Varying a nanobody against a GNAT family protein

The target is a GNAT family protein from Pseudomonadota: MRLLYGEPERVAAWVTERIPDMVIEAGTYQAIGIVDDSENLIAGVIYNHYTGSDISMHVAAEHGRLWAKPEILHGLFAFPFNQLNCRRVTGFVDSTNLHTLSFDQKLGFRIEGRLRDATPHGDMFILGMTRKECRWLETKNGKIDQNRSAA

The starting nanobody, numbered sequentially along its chain: QVQLQESGGGLVQAGGSLRLSCAASGNIFRIISTGWYRQAPGKEREFVAGILGARYTEYADSVKGRFTISRDNAKNTVYLQMNSLKPEDTAVYYCAVGRRLSIYTADDYDYWGQGTQVTVSS

In silico complex, binder last:
Amino acid sequence: MRLLYGEPERVAAWVTERIPDMVIEAGTYQAIGIVDDSENLIAGVIYNHYTGSDISMHVAAEHGRLWAKPEILHGLFAFPFNQLNCRRVTGFVDSTNLHTLSFDQKLGFRIEGRLRDATPHGDMFILGMTRKECRWLETKNGKIDQNRSAA
Amino acid sequence: QVQLQESGGGLVQAGGSLRLSCAASGNIFRIISTGWYRQAPGKEREFVAGILGARYTEYADSVKGRFTISRDNAKNTVYLQMNSLKPEDTAVYYCAVGRRLSIYTADDYDYWGQGTQVTVSS
């Protein structure tokens, strides 16, 4: 299982199929995928609404939580925090999606707001994580995940 | 409102190296991406490499492993280190900058340099 860079349209299509009512415009996002050994997408992240200090992360996944290993999480958070120099990341979770809410809080996201009637099912939670709160930026090798290989 | 100055082009023998520079000035607020494109005579302009933010990079397959893009934020300058040059790399090289998260197509970039000639002899 590995991170997939450089195929943002493939990853974004895969993610938007799995997040209801998500609208995304060409040129306004980046995306990083997670693929299995057969090169099939098993999770993906769309990054959009970059302000310099902040970027939004939209995650979709299949096959439970097995994709969320420390090495994978490092790459997903190093992109906004180290490569784009964000001070924070923002997430959005439907208030009825208790499994995703619990998972995001275990990753280190905090609830920062509740948007009333923002989804077809009710409310939307606004989640945030600051750079200081993010525990996924340290690597045992000290490498900064900056460069994408040709392979 | 944004001016781009490429430099570092020239004549080099096959197997040699060059480093191109792209210096940006003017209203550079929220410029977040830089791309390098090249155009050989009689061919379409093609993507070579791009950098988003400080360290997220992409390369055309034909240059992977030979070319490296990097950014010096203190100088507002992006570099293209070109190693193991081939005659097929002969082209005018253009830098471009943009404010979009996408870095893959020419439409992703808002401002373009005038280009610098790279000629690789056999």

Nothing here is measured at the bench, and all structures and binding effects are computed predictions.

What verdict describes the predicted binding effect of p.Ser102Gly + p.Tyr104Asn? Result: Improvement. In CDR3, Ser102 rests against target Gly27, whereas the more flexible glycine makes a backbone hydrogen bond to it. Asn104 gives up the tyrosine's packing on target Pro8 and only grazes Pro8 and Glu9. The new bond may outweigh that loss. This variant becomes the incumbent, the design that further replacements build on.

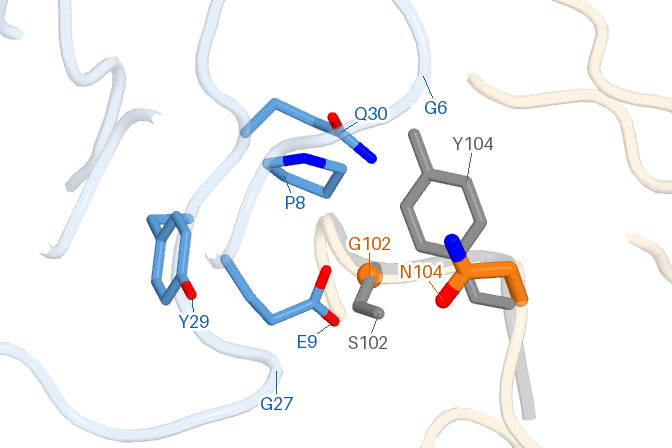
Replacements p.Ser102Gly + p.Tyr104Asn near target Pro8, Glu9 and Gly27, with old side chains gray, new ones orange and target residues blue. Each close-up shows one of several predicted models, with close polar atoms joined by dashes; only those that persist from model to model count as bonds in the text.

Does p.Tyr56Asp + p.Leu101Phe send predicted binding up, down or flat? Result: Down, steeply, with no reliable docking. In the incumbent, CDR2's Tyr56 lies against target Tyr5 and Phe79, while CDR3's Leu101 nestles among target Thr28, Tyr29, Tyr50 and Ile55. Aspartate brings charge to an aromatic patch, and phenylalanine may crowd the leucine's site. Either could be responsible.

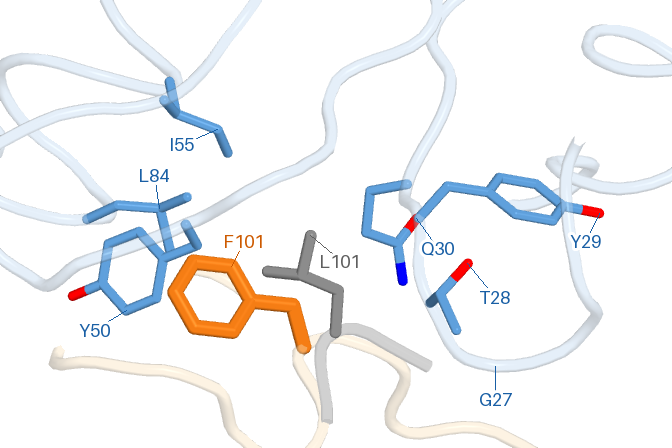
Replacement p.Leu101Phe overlaid on the incumbent's pose, near target Tyr29, Tyr50 and Ile55.

Suppose p.Ala54Leu + p.Leu101Phe + p.Gly102Arg is introduced: is binding predicted to drop? Result: Yes, sharply, and the nanobody cannot be placed with confidence. All three residues being replaced make hydrogen bonds through their backbones, to target Gln83, Gln30 and Gly27 respectively. Larger side chains may prevent such a close approach.

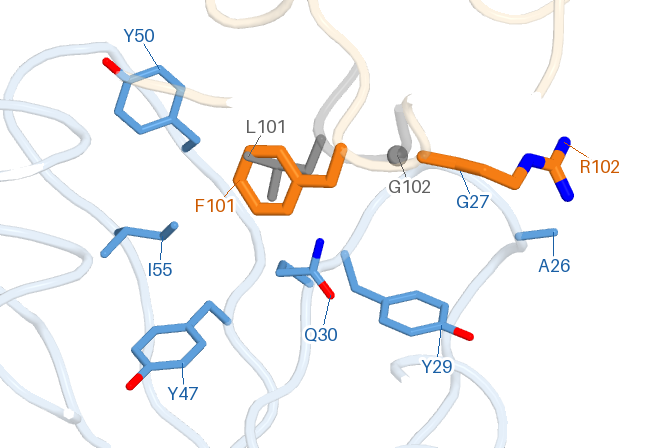
Replacements p.Leu101Phe + p.Gly102Arg near target Gly27, Tyr29 and Tyr50.

What is the modelled consequence of p.Leu52Ser + p.Glu58Asp + p.Gly102Leu? Result: Decline, a large one that leaves the complex uncertain. CDR2's Leu52 contacts target Gln30, Phe79 and Leu84, a largely greasy surface that serine would cover poorly. Aspartate also shortens the reach toward target Gly6, and leucine adds bulk beside target Gly27.

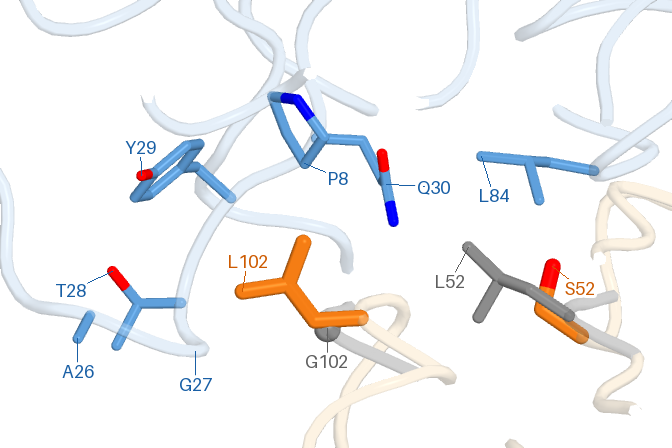
Replacements p.Leu52Ser + p.Gly102Leu overlaid on the incumbent's pose, near target Gly27, Gln30 and Leu84.

Up, down or flat: where does p.Arg55Asn + p.Arg100Gln take predicted binding? Result: Up. CDR2's Arg55 scarcely reaches target Gln83, but Asn55 sits against it, bonds to it backbone to backbone, and adds a hydrogen bond to target Asn147. Gln100 keeps the contact with target Gly27 while losing a bond to the backbone of target Ala26. The closer fit at Gln83 plausibly helps, and both replacements join the incumbent.

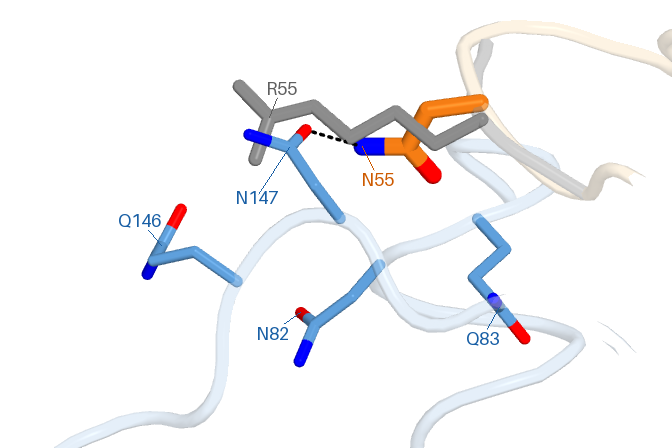
Replacement p.Arg55Asn near target Gln83 and Asn147.

With p.Ile28Thr + p.Tyr56Trp in place, is binding expected to fall? Result: No, it is predicted to stay about level. Position 28 in CDR1 has no lasting target contact either way. Trp56 keeps target Phe79 and trades Gln83 and Ala150 for Tyr5, Gln30 and Ile32. The site seems to accept a larger aromatic ring, but the incumbent stays.

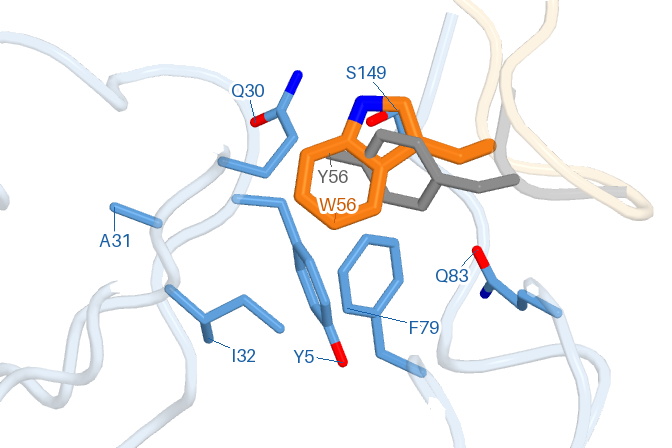
Replacement p.Tyr56Trp near target Tyr5, Gln30, Ile32 and Phe79.

Which word sums up the binding prediction for p.Leu52Ile + p.Gln100Lys + p.Gly102Ser? Result: Decline, and a severe one, with no trustworthy placement. Isoleucine branches closer to the backbone than leucine and may fit target Gln30 and Leu84 less well. The other replacements add charge and a small side chain beside target Gly27. The starting design also has Ser102, so serine alone is an unlikely culprit.

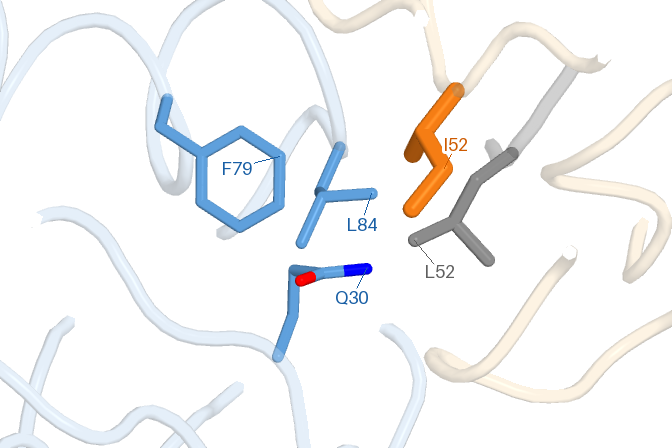
Replacement p.Leu52Ile near target Gln30, Phe79 and Leu84.

Is predicted binding up, down or flat with p.Leu101Lys + p.Gly102Lys + p.Asp108Asn? Result: Far down, without a dependable model of the complex. Lys101 would bring a charge into the leucine's niche by target Tyr29, Tyr50 and Ile55, and Lys102 adds another where glycine bonds to target Gly27. Asp108, also in CDR3, only brushes Gly27, so the lysines are the likelier cause.

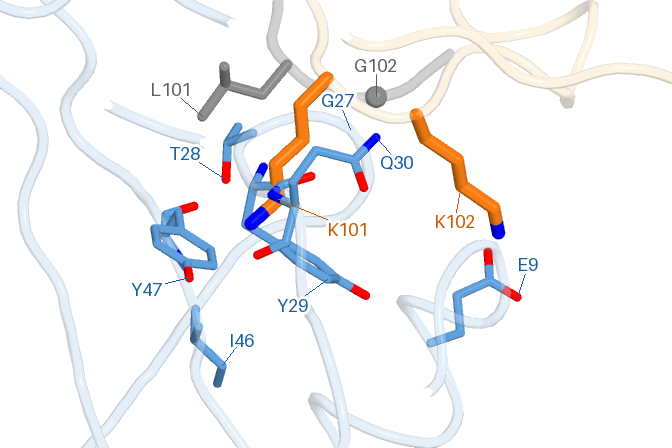
Replacements p.Leu101Lys + p.Gly102Lys overlaid on the incumbent's pose, near target Gly27, Tyr29 and Gln30.

Assume p.Phe29Ser + p.Ala54Ser + p.Asp108Gly: does modelled binding drop? Result: No, it is predicted to rise greatly. Ser54 keeps alanine's backbone bond to target Gln83 and fits more snugly against it. Position 29 stays off the interface, and 108 remains marginal. Elsewhere, Leu52 trades target Gln30 for Phe79, and Tyr56 leaves target Gln83, gaining Tyr5 and a bond to the Gly6 backbone. CDR2 appears to settle differently, though no single replacement can be credited. All three carry forward.

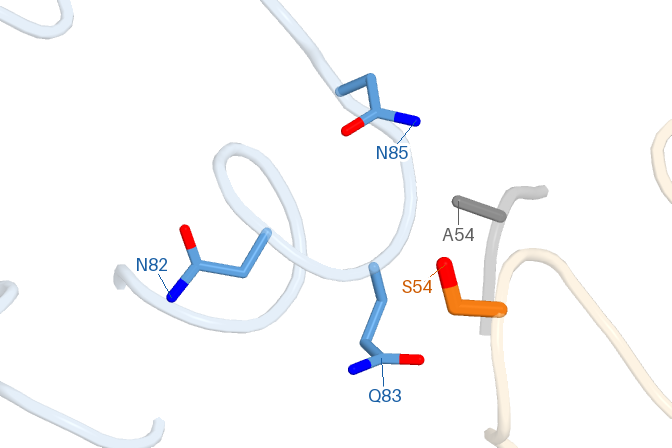
Replacement p.Ala54Ser near target Asn82, Gln83 and Asn85.

What is the binding forecast for p.Asn55Pro + p.Tyr56Leu + p.Asn104Ser? Result: Decline, by a wide margin. Pro55, which has no backbone NH, touches target Tyr5 and loses the bond to Gln83, and neighboring Ser54 loses its bond too. Leu56 still meets target Tyr5, Gln30 and Phe79 but no longer bonds to Gly6. Ser104 drops the bond Asn104 now makes to target Glu9. Packing alone apparently cannot replace these hydrogen bonds.

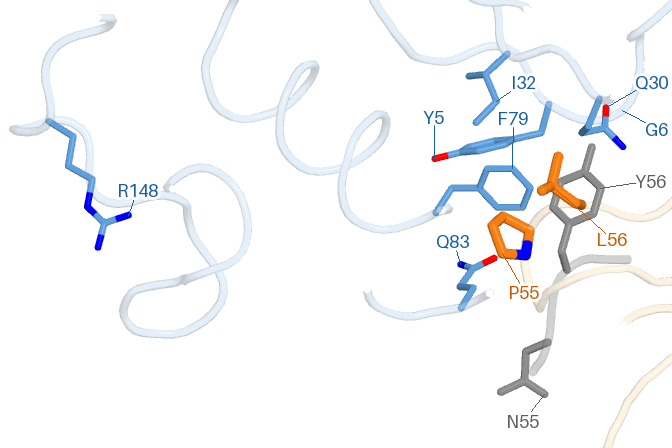
Replacements p.Asn55Pro + p.Tyr56Leu near target Tyr5, Gly6, Phe79 and Gln83.

Does p.Tyr56His + p.Asp107Thr move predicted binding up, down or not at all? Result: Down, heavily, and no convincing arrangement emerges. Histidine is smaller and more polar than tyrosine, and may struggle to cover target Tyr5 and Phe79 while reaching the Gly6 backbone. The second replacement alters CDR3's contact with target Ala26 and could also contribute.

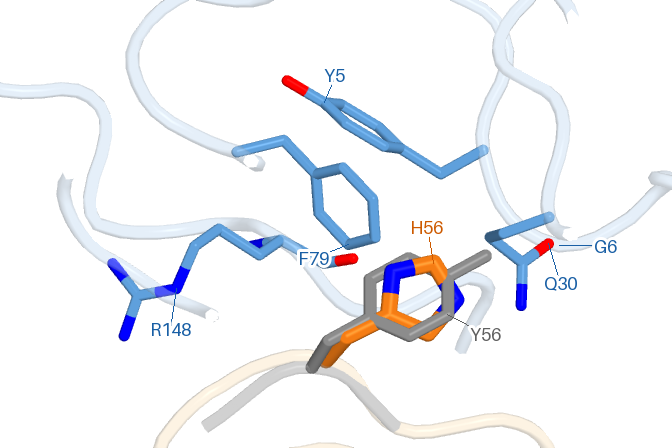
Replacement p.Tyr56His overlaid on the incumbent's pose, near target Tyr5, Gly6 and Phe79.

If the nanobody carries p.Leu101Ala + p.Asp107Glu, is binding predicted to weaken? Result: Yes, it is predicted to drop. Leu101 touches target Tyr29, Tyr47, Asn48, Tyr50 and Ile55 and bonds through its backbone to Gln30. Alanine retains only Tyr29. Glu107 meets target Ala26 just as aspartate does, so the underfilled niche is the more probable explanation.

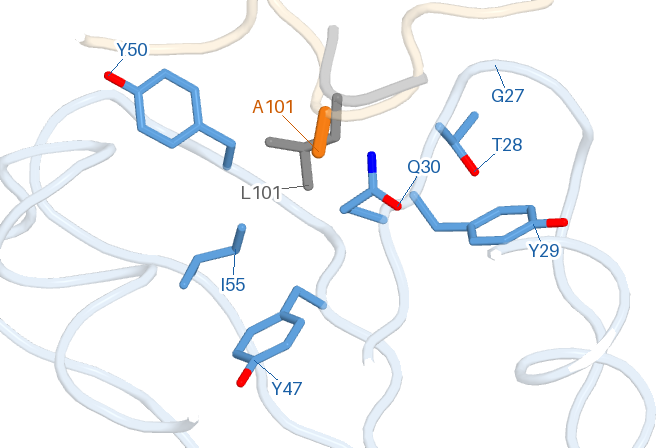
Replacement p.Leu101Ala near target Tyr29, Tyr47, Tyr50 and Ile55.

What verdict fits the computed binding effect of p.Tyr59Ser + p.Leu101Thr? Result: Decline, a deep one, with the docking unresolved. Threonine is short, polar and branched near the backbone, probably a poor match for the target tyrosines around Leu101. Tyr59 in CDR2 makes no persistent target contact, although it might support the nanobody's own structure.

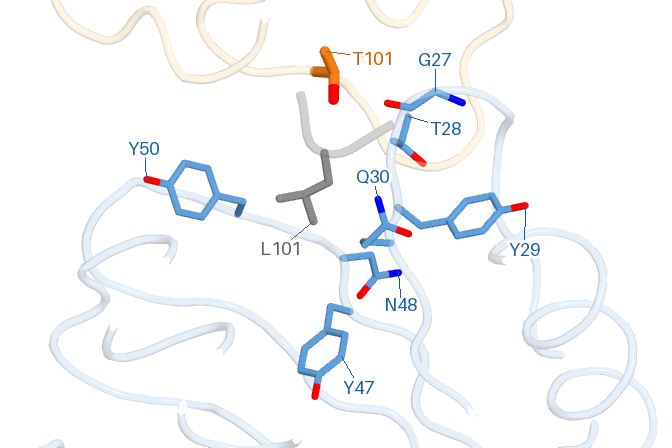
Replacement p.Leu101Thr overlaid on the incumbent's pose, near target Tyr29, Tyr47 and Tyr50.

Up, down or flat: how does p.Asn55Val + p.Glu58Gln + p.Gly102Ser affect predicted binding? Result: Up, and the nanobody shifts on the target. Val55 leans on target Gln83 in place of a backbone bond, while Ser54 exchanges its backbone-to-backbone bond for other hydrogen bonding to Gln83. Neutral Gln58 loses glutamate's bond to target Gln30 but keeps Gly6 and adds Pro8, next to acidic Glu7 and Glu9. Ser102 swaps backbone bonds to target Gly27 and Tyr29 for simple contact with Gly27.

The gain may come from the new seating, in which Tyr56 bonds to target Gln30 and the Ala31 backbone as well as Gly6. This variant takes over as the incumbent.

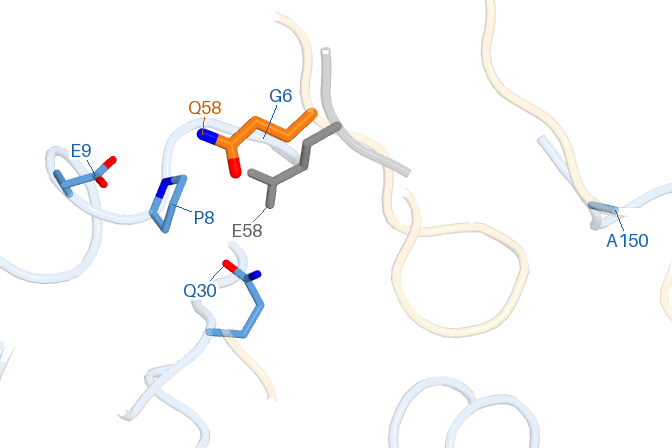
Replacement p.Glu58Gln near target Gly6, Pro8, Glu9 and Gln30.

Given p.Leu52Tyr + p.Tyr56Phe + p.Leu101Lys, is a drop in binding predicted? Result: Yes, a major one, with no credible bound position. Tyr52 may be too bulky against target Phe79 and Leu84. Phe56 lacks the hydroxyl that lets tyrosine's side chain form hydrogen bonds, and Lys101 again puts charge among the target tyrosines. Their separate costs are unknown.

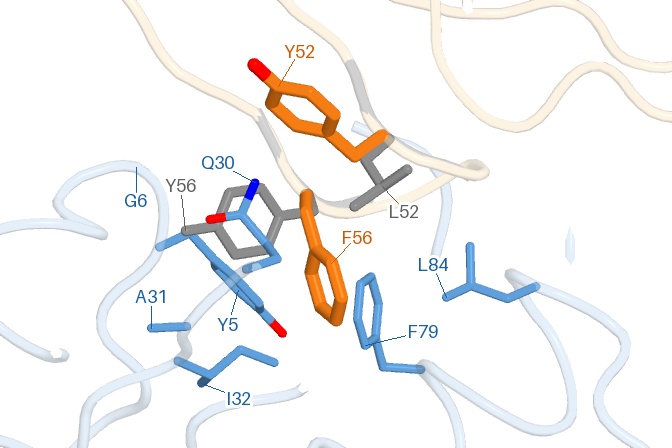
Replacements p.Leu52Tyr + p.Tyr56Phe overlaid on the incumbent's pose, near target Gly6, Gln30, Phe79 and Leu84.

What is predicted for binding with p.Tyr56Met + p.Leu101Met? Result: Decline. The nanobody moves, and Met56 keeps target Gln30, Ile32 and Phe79 but none of tyrosine's hydrogen bonds. Met101 holds much of the niche and the backbone bond to target Gln30, trading Tyr47 and Asn48 for Gln30 and Leu84 contacts. Gln58 and Ser54 also lose interactions, suggesting that CDR2 suffers most.

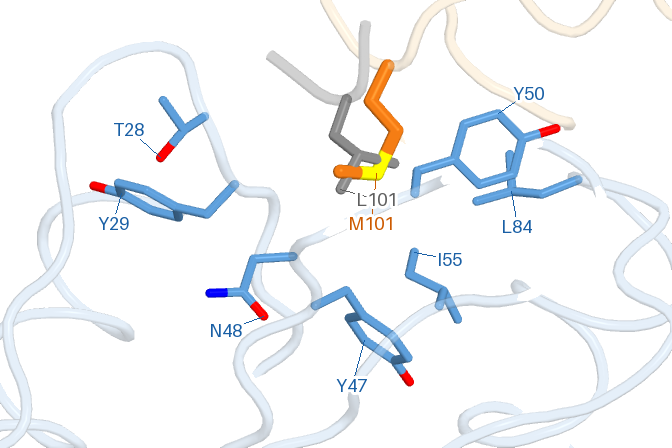
Replacement p.Leu101Met near target Tyr29, Tyr50, Ile55 and Leu84.

Does modelled binding go up, down or flat with p.Gly53Ala + p.Ser102Thr + p.Thr105Gly? Result: Down, substantially. Ala53 presses on target Gln83, which glycine only skims, while Ser54 loses a bond to Gln83 and Leu52 parts from target Leu84. The added methyl may nudge CDR2 out of place. In CDR3, Thr102 and Gly105 both loosen contact with target Gly27.

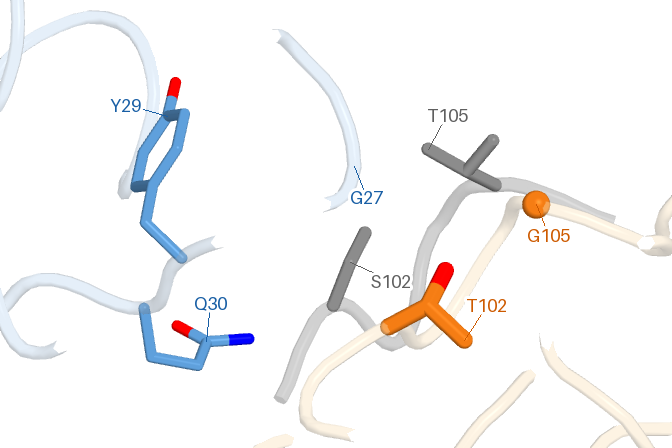
Replacements p.Ser102Thr + p.Thr105Gly near target Gly27, Tyr29 and Gln30.

Assume p.Ser54Ala + p.Val55Asn + p.Ile103Phe: is binding expected to drop? Result: Yes, a large drop is predicted. Ala54 lacks serine's hydroxyl, yet both it and Asn55 bond to target Gln83. Phe103, like isoleucine, hardly meets target Gln30. These local contacts do not explain the fall. A better clue may be Tyr56, which loses its bonds to target Gln30 and Ala31.

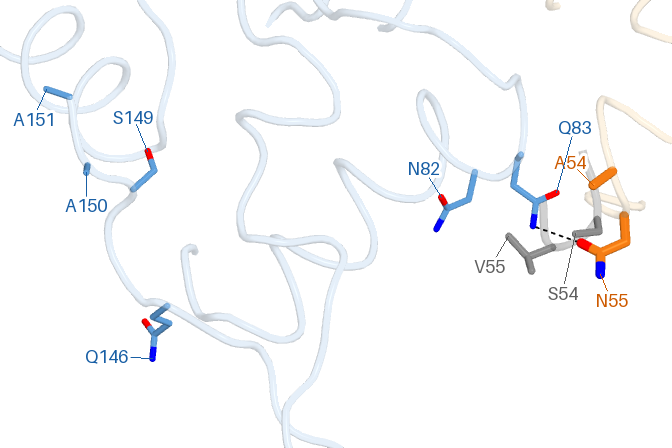
Replacements p.Ser54Ala + p.Val55Asn near target Asn82, Gln83 and Gln146.

The best design is the incumbent formed by p.Asn55Val + p.Glu58Gln + p.Gly102Ser. It has a confidently modelled interface and is predicted to bind far better than the starting nanobody. With position 102 back to serine, its net changes are p.Phe29Ser + p.Ala54Ser + p.Arg55Val + p.Glu58Gln + p.Arg100Gln + p.Tyr104Asn + p.Asp108Gly.

Its sequence is: QVQLQESGGGLVQAGGSLRLSCAASGNISRIISTGWYRQAPGKEREFVAGILGSVYTQYADSVKGRFTISRDNAKNTVYLQMNSLKPEDTAVYYCAVGRQLSINTADGYDYWGQGTQVTVSS

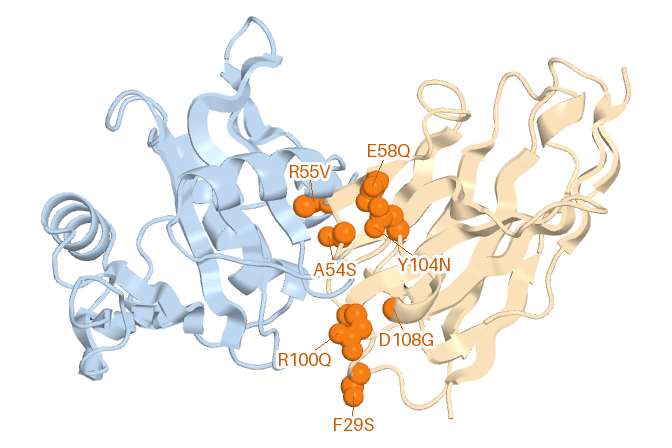
The final complex, with the target pale blue, the nanobody pale orange and side chains that differ from the start as orange spheres.

For this target, the predictions favor three nanobody anchors, with the caveat that no replacement is tested alone. Leu101 fills the niche formed by target Tyr29, Tyr47, Asn48, Tyr50 and Ile55. Leu52 covers target Gln30, Phe79 and Leu84. Position 56 suits a large aromatic side chain that can hydrogen bond: tyrosine lies against target Tyr5, Ile32 and Phe79 and bonds to Gly6, Gln30 and Ala31, and only tryptophan holds level in its place.

Around these anchors, the predictions favor Gly53, a small polar Ser54 and a compact Val55 at target Gln83, neutral Gln58 by target Pro8, glycine or serine at 102 against target Gly27, and Asn104 bonding to target Glu9. The nanobody's Ile32 adds contact with target Tyr50 and Leu84. They disfavor shrinking or charging the anchors, aromatic rings in place of either leucine, proline at 55 and bulk at 102.